# Minibinder changes at the surface of dCTP deaminase

Target, dCTP deaminase: MLADSEILEYVRSGQLIVEGFKEENLTPNGYDLTIAELMIPALGMRVNSGSSKIPPLTWFLTGTEEVVDLPRHITGQLWIRTSWARKGILSSFGKVDAGFRGNLTLSAFNASSREIEVSVGDRFAQIAFIRVSREPEKSYQERSGNYQDERGITLEPRKKSL

Starting minibinder: GEVTLEEFRELVAERWGEHLSEQEIEQFSEFLYEHVEEKGETDLDDVEKFFEKLDEPLSNFFNHQ

Backbone model:
């Protein structure tokens, strides 16, 4: 797992986080990602500024301000920040494959009995960067590619051509 | 009788456990149980009606992970 100084070295060389990087968002072993966009499909809401109140028992999507560009020897792992989890926001975050490039779309659910305010500019999830034991034989673009070069919130993955 | 939190957790695991870890089942159940407890709607029929309201939003959440 990369330390803050290692993350910064990669970023300064044009890798890992290539847009939207803010040094103040570094943590000892990760980076706090910033909300740039909110979507509440059940309400038909999609905003890129200000705040939204997420109703109880409602799923929603966030899109990151940061654009990641992972080299072939580094994978990412995502966690919701503890402050959101304590309010009753649940997420099922996972691995970001080595070689992935794009914004991240993060799905979440308000399980609490209260409206929860979420704002553009909030630090919602943390990404950690992990060196792989061996470079994958095929990159994200070569195996999946559904969200490669993604910008903004995407609801459905792109289908690959035959 | 009234469904306890422990019984509620078992029902959550039965209905959505294929999408959730053991920790997530515990967290979901604690927050979700608050909804029925606050309304005093903790019998089995009330809990089932509550779960029916959750089926769509949780399906959407699980499918867009």
């Amino acid at each position: 797992m990369l330390a803050d100084s290692e993350i910064l070295e990669y970023v300064r060389s044009g890798q890992l986080i290539v847009e939207g990087f803010k040094e103040e968002n570094l943590t000892p072993n990760g980076y706090d990602l910033t909300i740039a966009e909110l979507m509440i499909p059940a309400l038909g809401m999609r905003v890129n500024s200000g705040s939204s109140k997420i109703p109880p028992l409602t799923w929603f999507l966030t899109g990151t301000e940061e654009v990641v560009d992972l080299p072939r020897h580094i994978t990412g792992q995502l966690w919701i920040r503890t402050s959101w989890a304590r309010k009753g926001i649940l997420s099922s975050f996972g691995k970001v494959d080595a070689g992935f490039r794009g914004n991240l779309t993060l799905s979440a659910f308000n399980a609490s009995s209260r409206e929860i305010e979420v704002s553009v500019g909030d630090r919602f999830a943390q990404i950690a960067f992990i060196r792989v034991s061996r470079e994958p034989e095929k990159s994200y673009q070569e195996r999946s590619g559904n969200y490669q070069d993604e910008r903004g919130i995407t609801l459905e993955p792109r289908k690959k051509s035959l | 009788g009234e469904v306890t939190l422990e019984e509620f957790r078992e029902l959550v695991a039965e209905r959505w456990g294929e999408h959730l870890s053991e920790q997530e089942i515990e967290q979901f159940s604690e927050f979700l149980y608050e909804h029925v407890e606050e309304k005093g709607e903790t019998d089995l029929d009330d809990v089932e009606k509550f779960f029916e309201k959750l089926d769509e939003p949780l399906s959407n959440f699980f499918n867009h992970q």

All structures and binding effects described here are computed predictions, and none has been measured.

## Binder helices 2 and 3

In trial 1, L32->M + F61->Y is a predicted loss for binding relative to the starting design, which remains the template. M32 packs more fully on target L57 and A111. Y61 keeps the phenylalanine's contacts with target W59, L90, S91 and S107 to F109, and adds hydrogen bonds to the backbone of S91 and S92. These added contacts do not explain the loss.

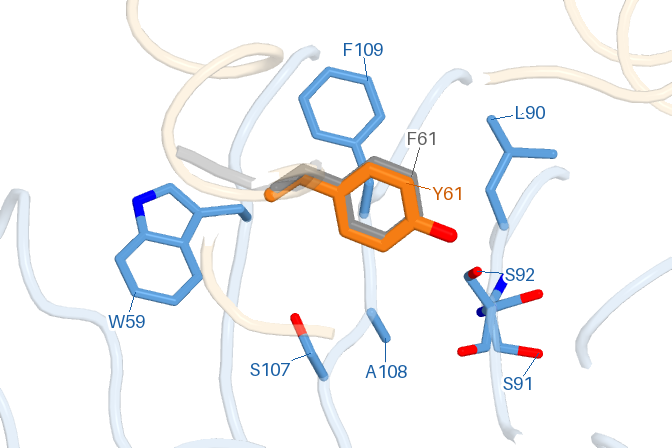
F61->Y beside target W59, L90, S91 and F109, with the old side chain gray, the new one orange and target residues blue. In every panel, a dashed line is a polar contact in that particular model; the description keeps to bonds found in a majority of the models.

Incorporating H35->M + N60->W in trial 2 is expected to reduce affinity sharply. Binder H35 hydrogen-bonds to the backbone of the target loop from A111 to S113. Methionine still packs there but cannot donate a side-chain hydrogen bond, a plausible cost. W60, although much larger than asparagine, still contacts only target W59.

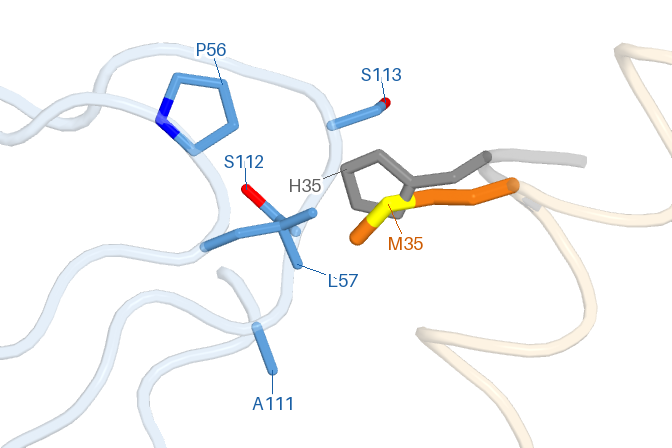
H35->M beside target L57, A111, S112 and S113.

Trial 3, F28->H + F61->M, is classified by the prediction as strongly affinity-reducing, and no reliable complex emerges. In the template, both phenylalanines rest on target L90. A polar ring at 28 and a flexible chain at 61 may weaken this shared hydrophobic contact, though their effects cannot be separated.

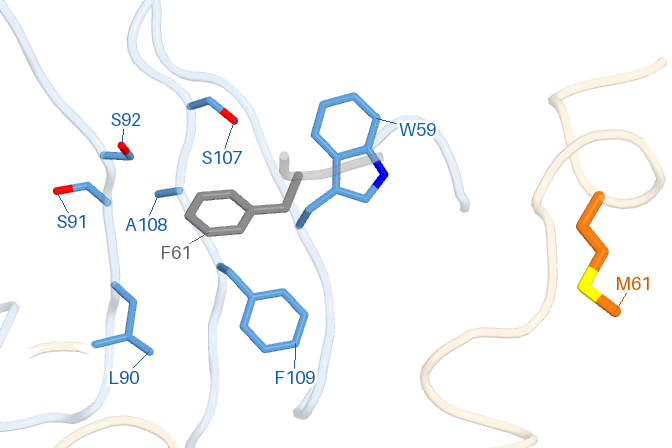
F61->M, overlaid on the template's pose, near target W59, L90 and F109.

Adding L58->W + Q65->Y in trial 4 should make binding weaker, according to the model. W58 contacts target F109 just as leucine does, so its bulk brings no new partner. Y65 trades the glutamine's packing on target S92 for glancing contacts with S92 and T105 to S107. Neither large ring appears to find a useful niche.

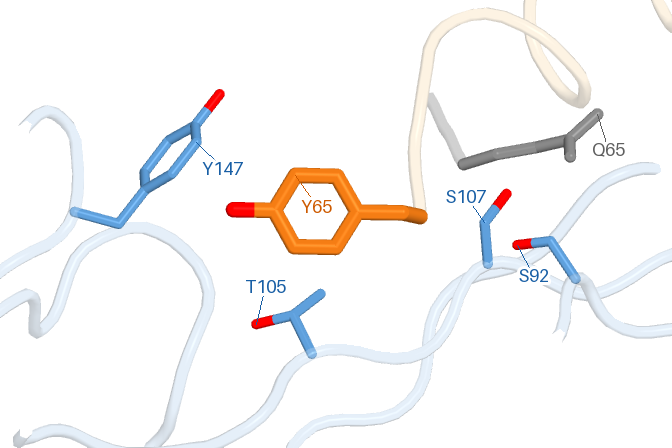
Q65->Y near target S92, T105, S107 and Y147.

The F31->I + L32->E variant of trial 5 is modelled as a much weaker binder, with no dependable placement on the target. Template F31 lies against target K87, G88, A111 and S112. Isoleucine removes that flat ring, while glutamate puts a charge where L32 grazes the nonpolar target residues L57 and A111. Either could be costly.

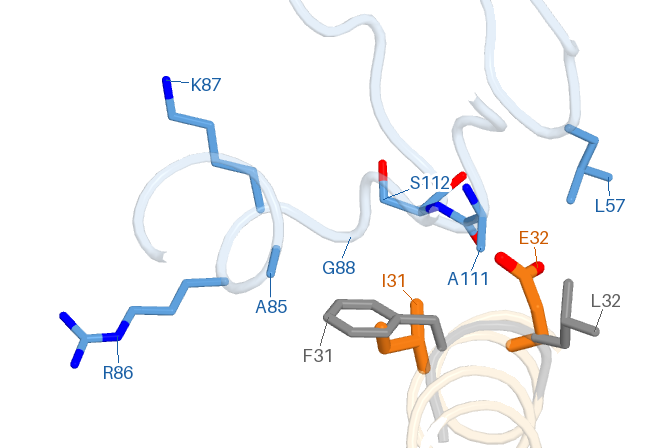
F31->I + L32->E, overlaid on the template's pose, near target L57, K87, G88 and A111.

Following F50->L + F61->W in trial 6, the target is predicted to be bound far worse than by the template, and the pose is again uncertain. Leucine offers less surface where binder F50 meets target L57. Tryptophan may be too large for position 61, which is already closely surrounded by the target's strands.

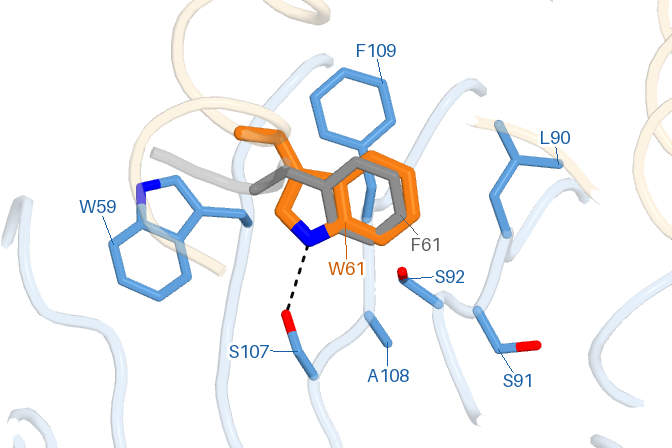
F61->W among target W59, L90, S91, S107 and F109.

## Around target A111, L90 and F109

In trial 7, H35->N + L58->M is a predicted gain for binding and becomes the template. N35 keeps the packing on target L57 and S113 and the hydrogen bond to the A111 backbone, but gives up the histidine's other bonds to that loop. M58 stays on target F109. A compact donor and a flexible hydrophobe may fit more comfortably, though the contacts alone do not account for the gain.

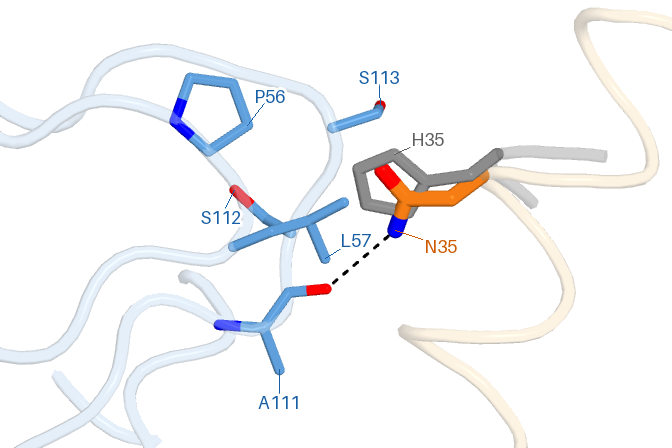
H35->N beside target L57, A111, S112 and S113.

Incorporating F31->Q + P57->F in trial 8 is expected to reduce affinity greatly, and the model cannot place the variant with confidence. Glutamine replaces the ring lying over target G88 and A111 with a polar chain. Binder P57 only brushes target L57, W59 and F109, so phenylalanine there could crowd the interface or alter helix 3.

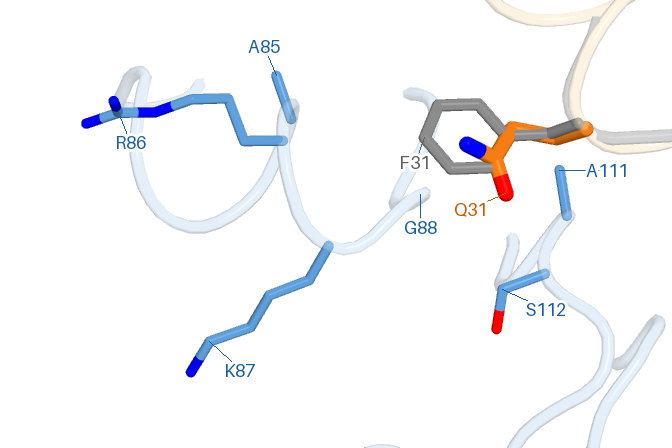
F31->Q beside target K87, G88, A111 and S112.

The prediction classifies trial 9, E24->Q + F28->L, as affinity-enhancing, and both changes are carried forward. E24 packs on target L90, whereas Q24 hydrogen-bonds to the S91 backbone; its amide can donate a bond that a carboxylate cannot. L28 keeps contact with target L90 and F109 but leaves A111. Binder Q27 also gains a bond to the target A85 backbone, suggesting that helix 2 settles slightly differently.

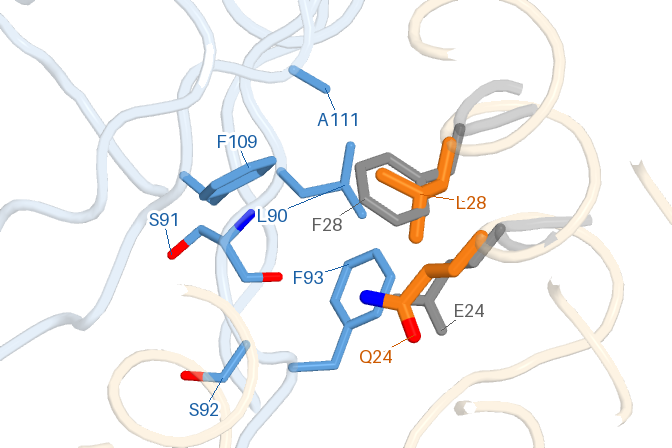
E24->Q + F28->L near target L90, S91, F109 and A111.

Adding E30->F + F61->L in trial 10 should make modelled binding tighter, and this variant becomes the template. Position 30 has no stable target contact before or after. Binder L61 leaves target W59 but keeps L90, S91 and S107 to F109. It also packs on S92, and its backbone now bonds to S92 as well as S107, while binder P57 settles onto target F109. The smaller side chain may let helix 3 sit closer, although an indirect effect of F30 remains possible.

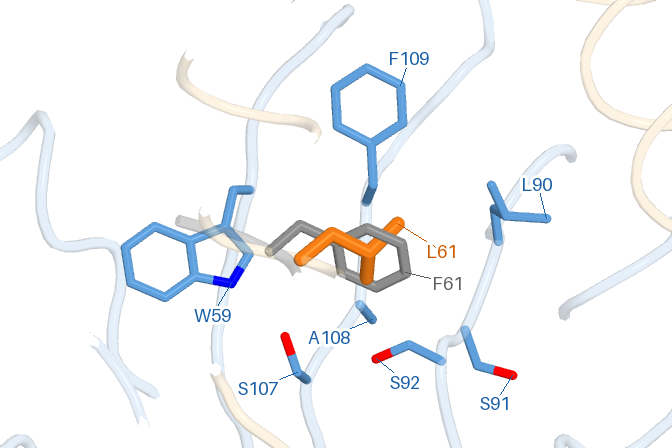
F61->L among target W59, L90, S92, S107 and F109.

## The S113 edge and the binder's C-terminal region

The N35->R + N60->M variant of trial 11 is modelled as a weaker binder. R35 retains target L57 but loses both S113 and the bond to the A111 backbone. Binder L32 also leaves A111, and binder E38 loses its hydrogen bond to S113. Arginine may be too long to donate where asparagine does. M60 simply keeps the contact with target W59.

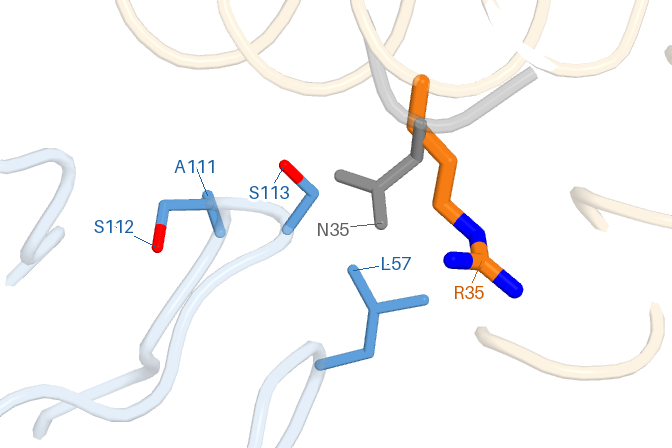
N35->R beside target L57, A111, S112 and S113.

Following F50->W + F62->M in trial 12, predicted binding is far worse than the template's. W50 still rests on target L57, and M62 gives up a faint contact with target S92. Binder L61 gains target W59 but loses its backbone bond to S107, and binder L32 and E38 lose their contacts with A111 and S113. Such scattered effects suggest a disturbance of the binder's own helix packing.

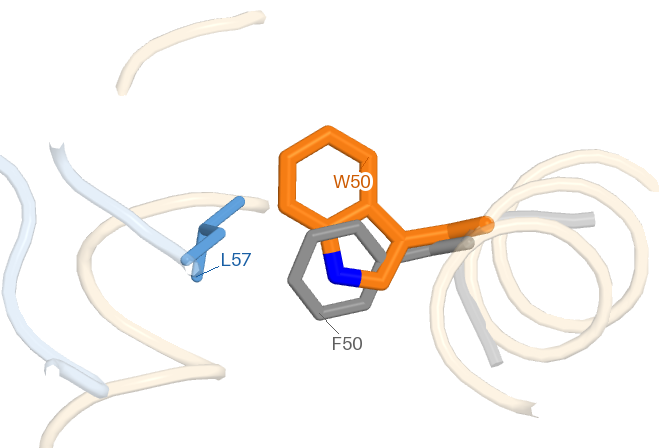
F50->W beside target L57.

In trial 13, Q24->P + L61->V is a large predicted loss for binding. Proline cannot make the glutamine's bond to the target S91 backbone and only grazes L90. V61 keeps target F109 and the backbone bond to S107, but appears too short to reach L90, S91 and S92. New contacts from binder L20 to target L90 and from binder P57 to target W59 do not compensate.

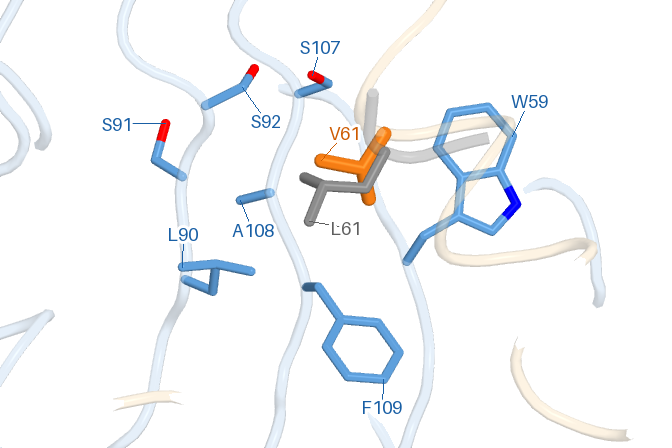
L61->V among target L90, S91, S92, S107 and F109.

Incorporating H64->F + Q65->D in trial 14 is not expected to alter affinity appreciably, so the template stands. F64 keeps target W59 and exchanges L155 for target L61, T105 and S107. D65 replaces light contacts with a backbone hydrogen bond to target Y147. However, binder positions 61 and 64 lose their backbone bonds to S107, so gains and losses may cancel.

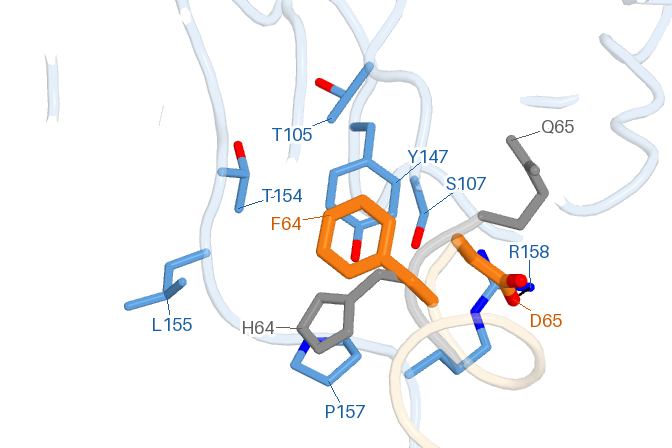
H64->F + Q65->D near target T105, S107, Y147 and L155.

## Helix 2, its preceding loop and neighbors on helix 3

Trial 15, L20->M + L28->R, is classified as strongly affinity-reducing by the prediction, which yields no trustworthy pose. Binder L20 only skims target L90, whereas L28 packs on both L90 and F109. A charge against this hydrophobic patch is the likelier cause, in keeping with the trial that places histidine at 28.

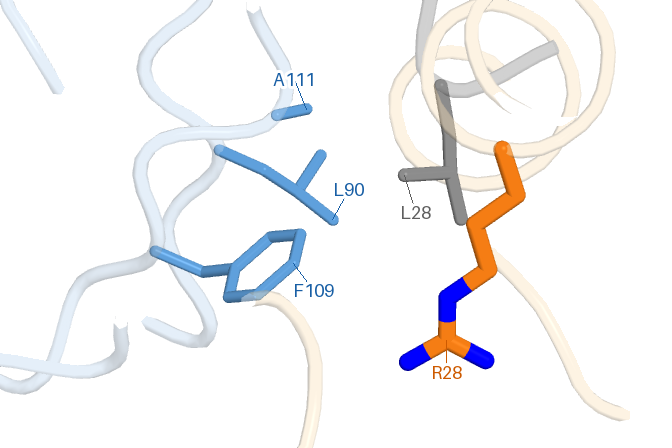
L28->R, overlaid on the template's pose, near target L90, F109 and A111.

Adding F31->I + N63->Y in trial 16 should make computed binding weaker. I31 keeps target G88, A111 and S112 but misses K87, and position 63 has no steady target partner in either form. Binder L20 gains target L90, but Q27 loses its bond to the target I89 backbone, L28 leaves target F109 and N35 leaves target L57. The ring at 31 may therefore help seat all of helix 2.

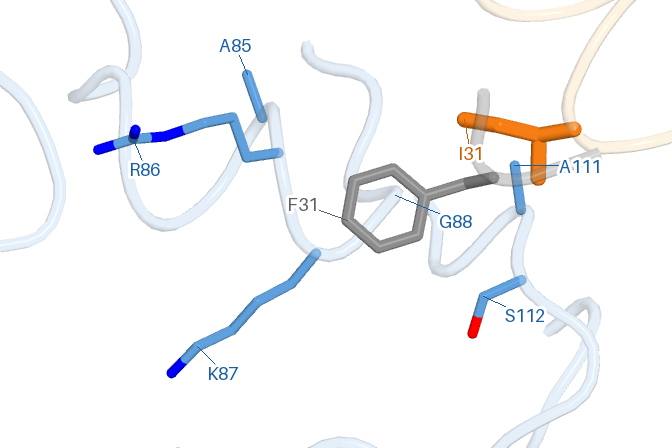
F31->I beside target K87, G88, A111 and S112.

The L20->Y + N60->L variant of trial 17 is modelled as a much weaker binder. Y20 packs on target L90 and bonds to the S91 backbone, but binder Q24 loses those same contacts and Q27 loses its bond to target I89. Tyrosine seems to displace existing interactions. L60 stays on target W59, which binder L61 now also touches.

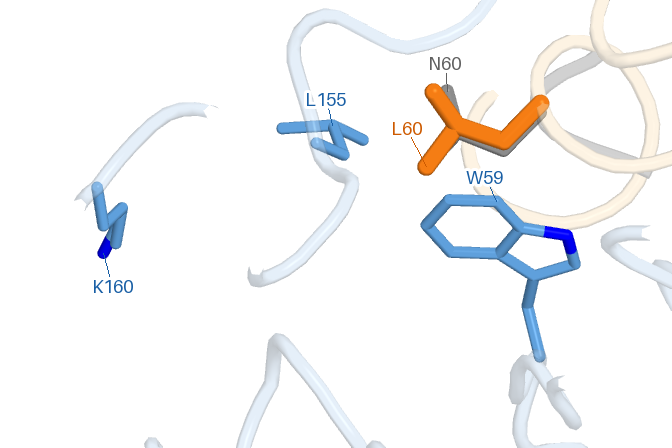
N60->L near target W59, L155 and K160.

Following L32->F + L61->M in trial 18, the target is predicted to be bound far worse than by the template. F32 extends from target A111 to L57 and F109, while M61 keeps its backbone bonds and trades packing on S92 for W59. Meanwhile, binder L28 leaves target F109, and N35 loses target L57 and its bond to A111. The new ring may crowd these neighbors, though methionine at 61 also appears in the unfavorable trial 3.

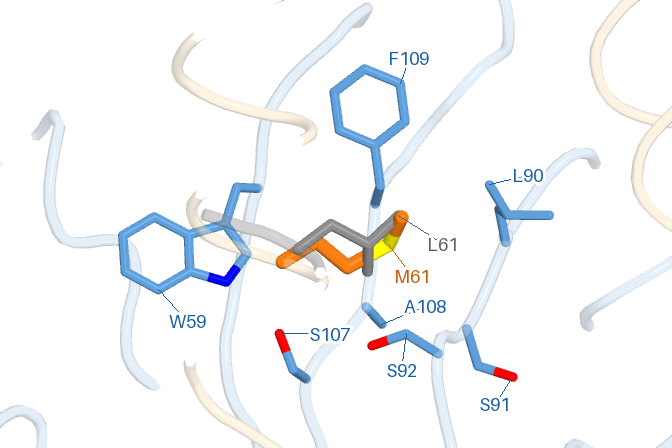
L61->M among target W59, L90, S92, S107 and F109.

## The complete interface

The best design is the template from trial 10, carrying E24->Q + F28->L + E30->F + H35->N + L58->M + F61->L. Its interface is modelled with confidence, and its predicted binding is far better than that of the starting design.

Final minibinder: GEVTLEEFRELVAERWGEHLSEQQIEQLSFFLYENVEEKGETDLDDVEKFFEKLDEPMSNLFNHQ

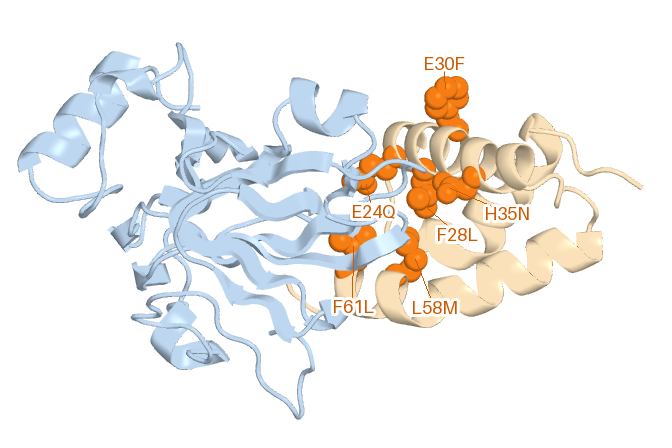
The final complex, with the target pale blue, the binder pale orange and side chains that differ from the start as orange spheres.

Because every trial pairs changes, preferences at single positions are inferences. The predictions favor medium-sized hydrophobic side chains on the target's L90 and F109 patch: leucine at binder positions 28 and 61, and methionine at 58. They favor keeping phenylalanine at 31, over target K87, G88, A111 and S112, and at 50, beside binder L54 on target L57. Leucine at 32 covers target A111.

Around this core, the predictions favor amides that bond to the target backbone: Q24 to S91, Q27 to A85 and I89, and N35 to A111. Binder E38 bonds to target S113, and binder N60 and H64 rest on target W59, with the tail at 64 and 65 showing some tolerance.

The predictions disfavor polar or charged residues at 28 and 32, loss of the ring at 31, long side chains at 35, hydrophobic replacements at 60, and valine, methionine or larger rings at 61. Added bulk at 20, 32, 50 or 58 is also best avoided, since on this target a new contact often comes at the expense of existing ones.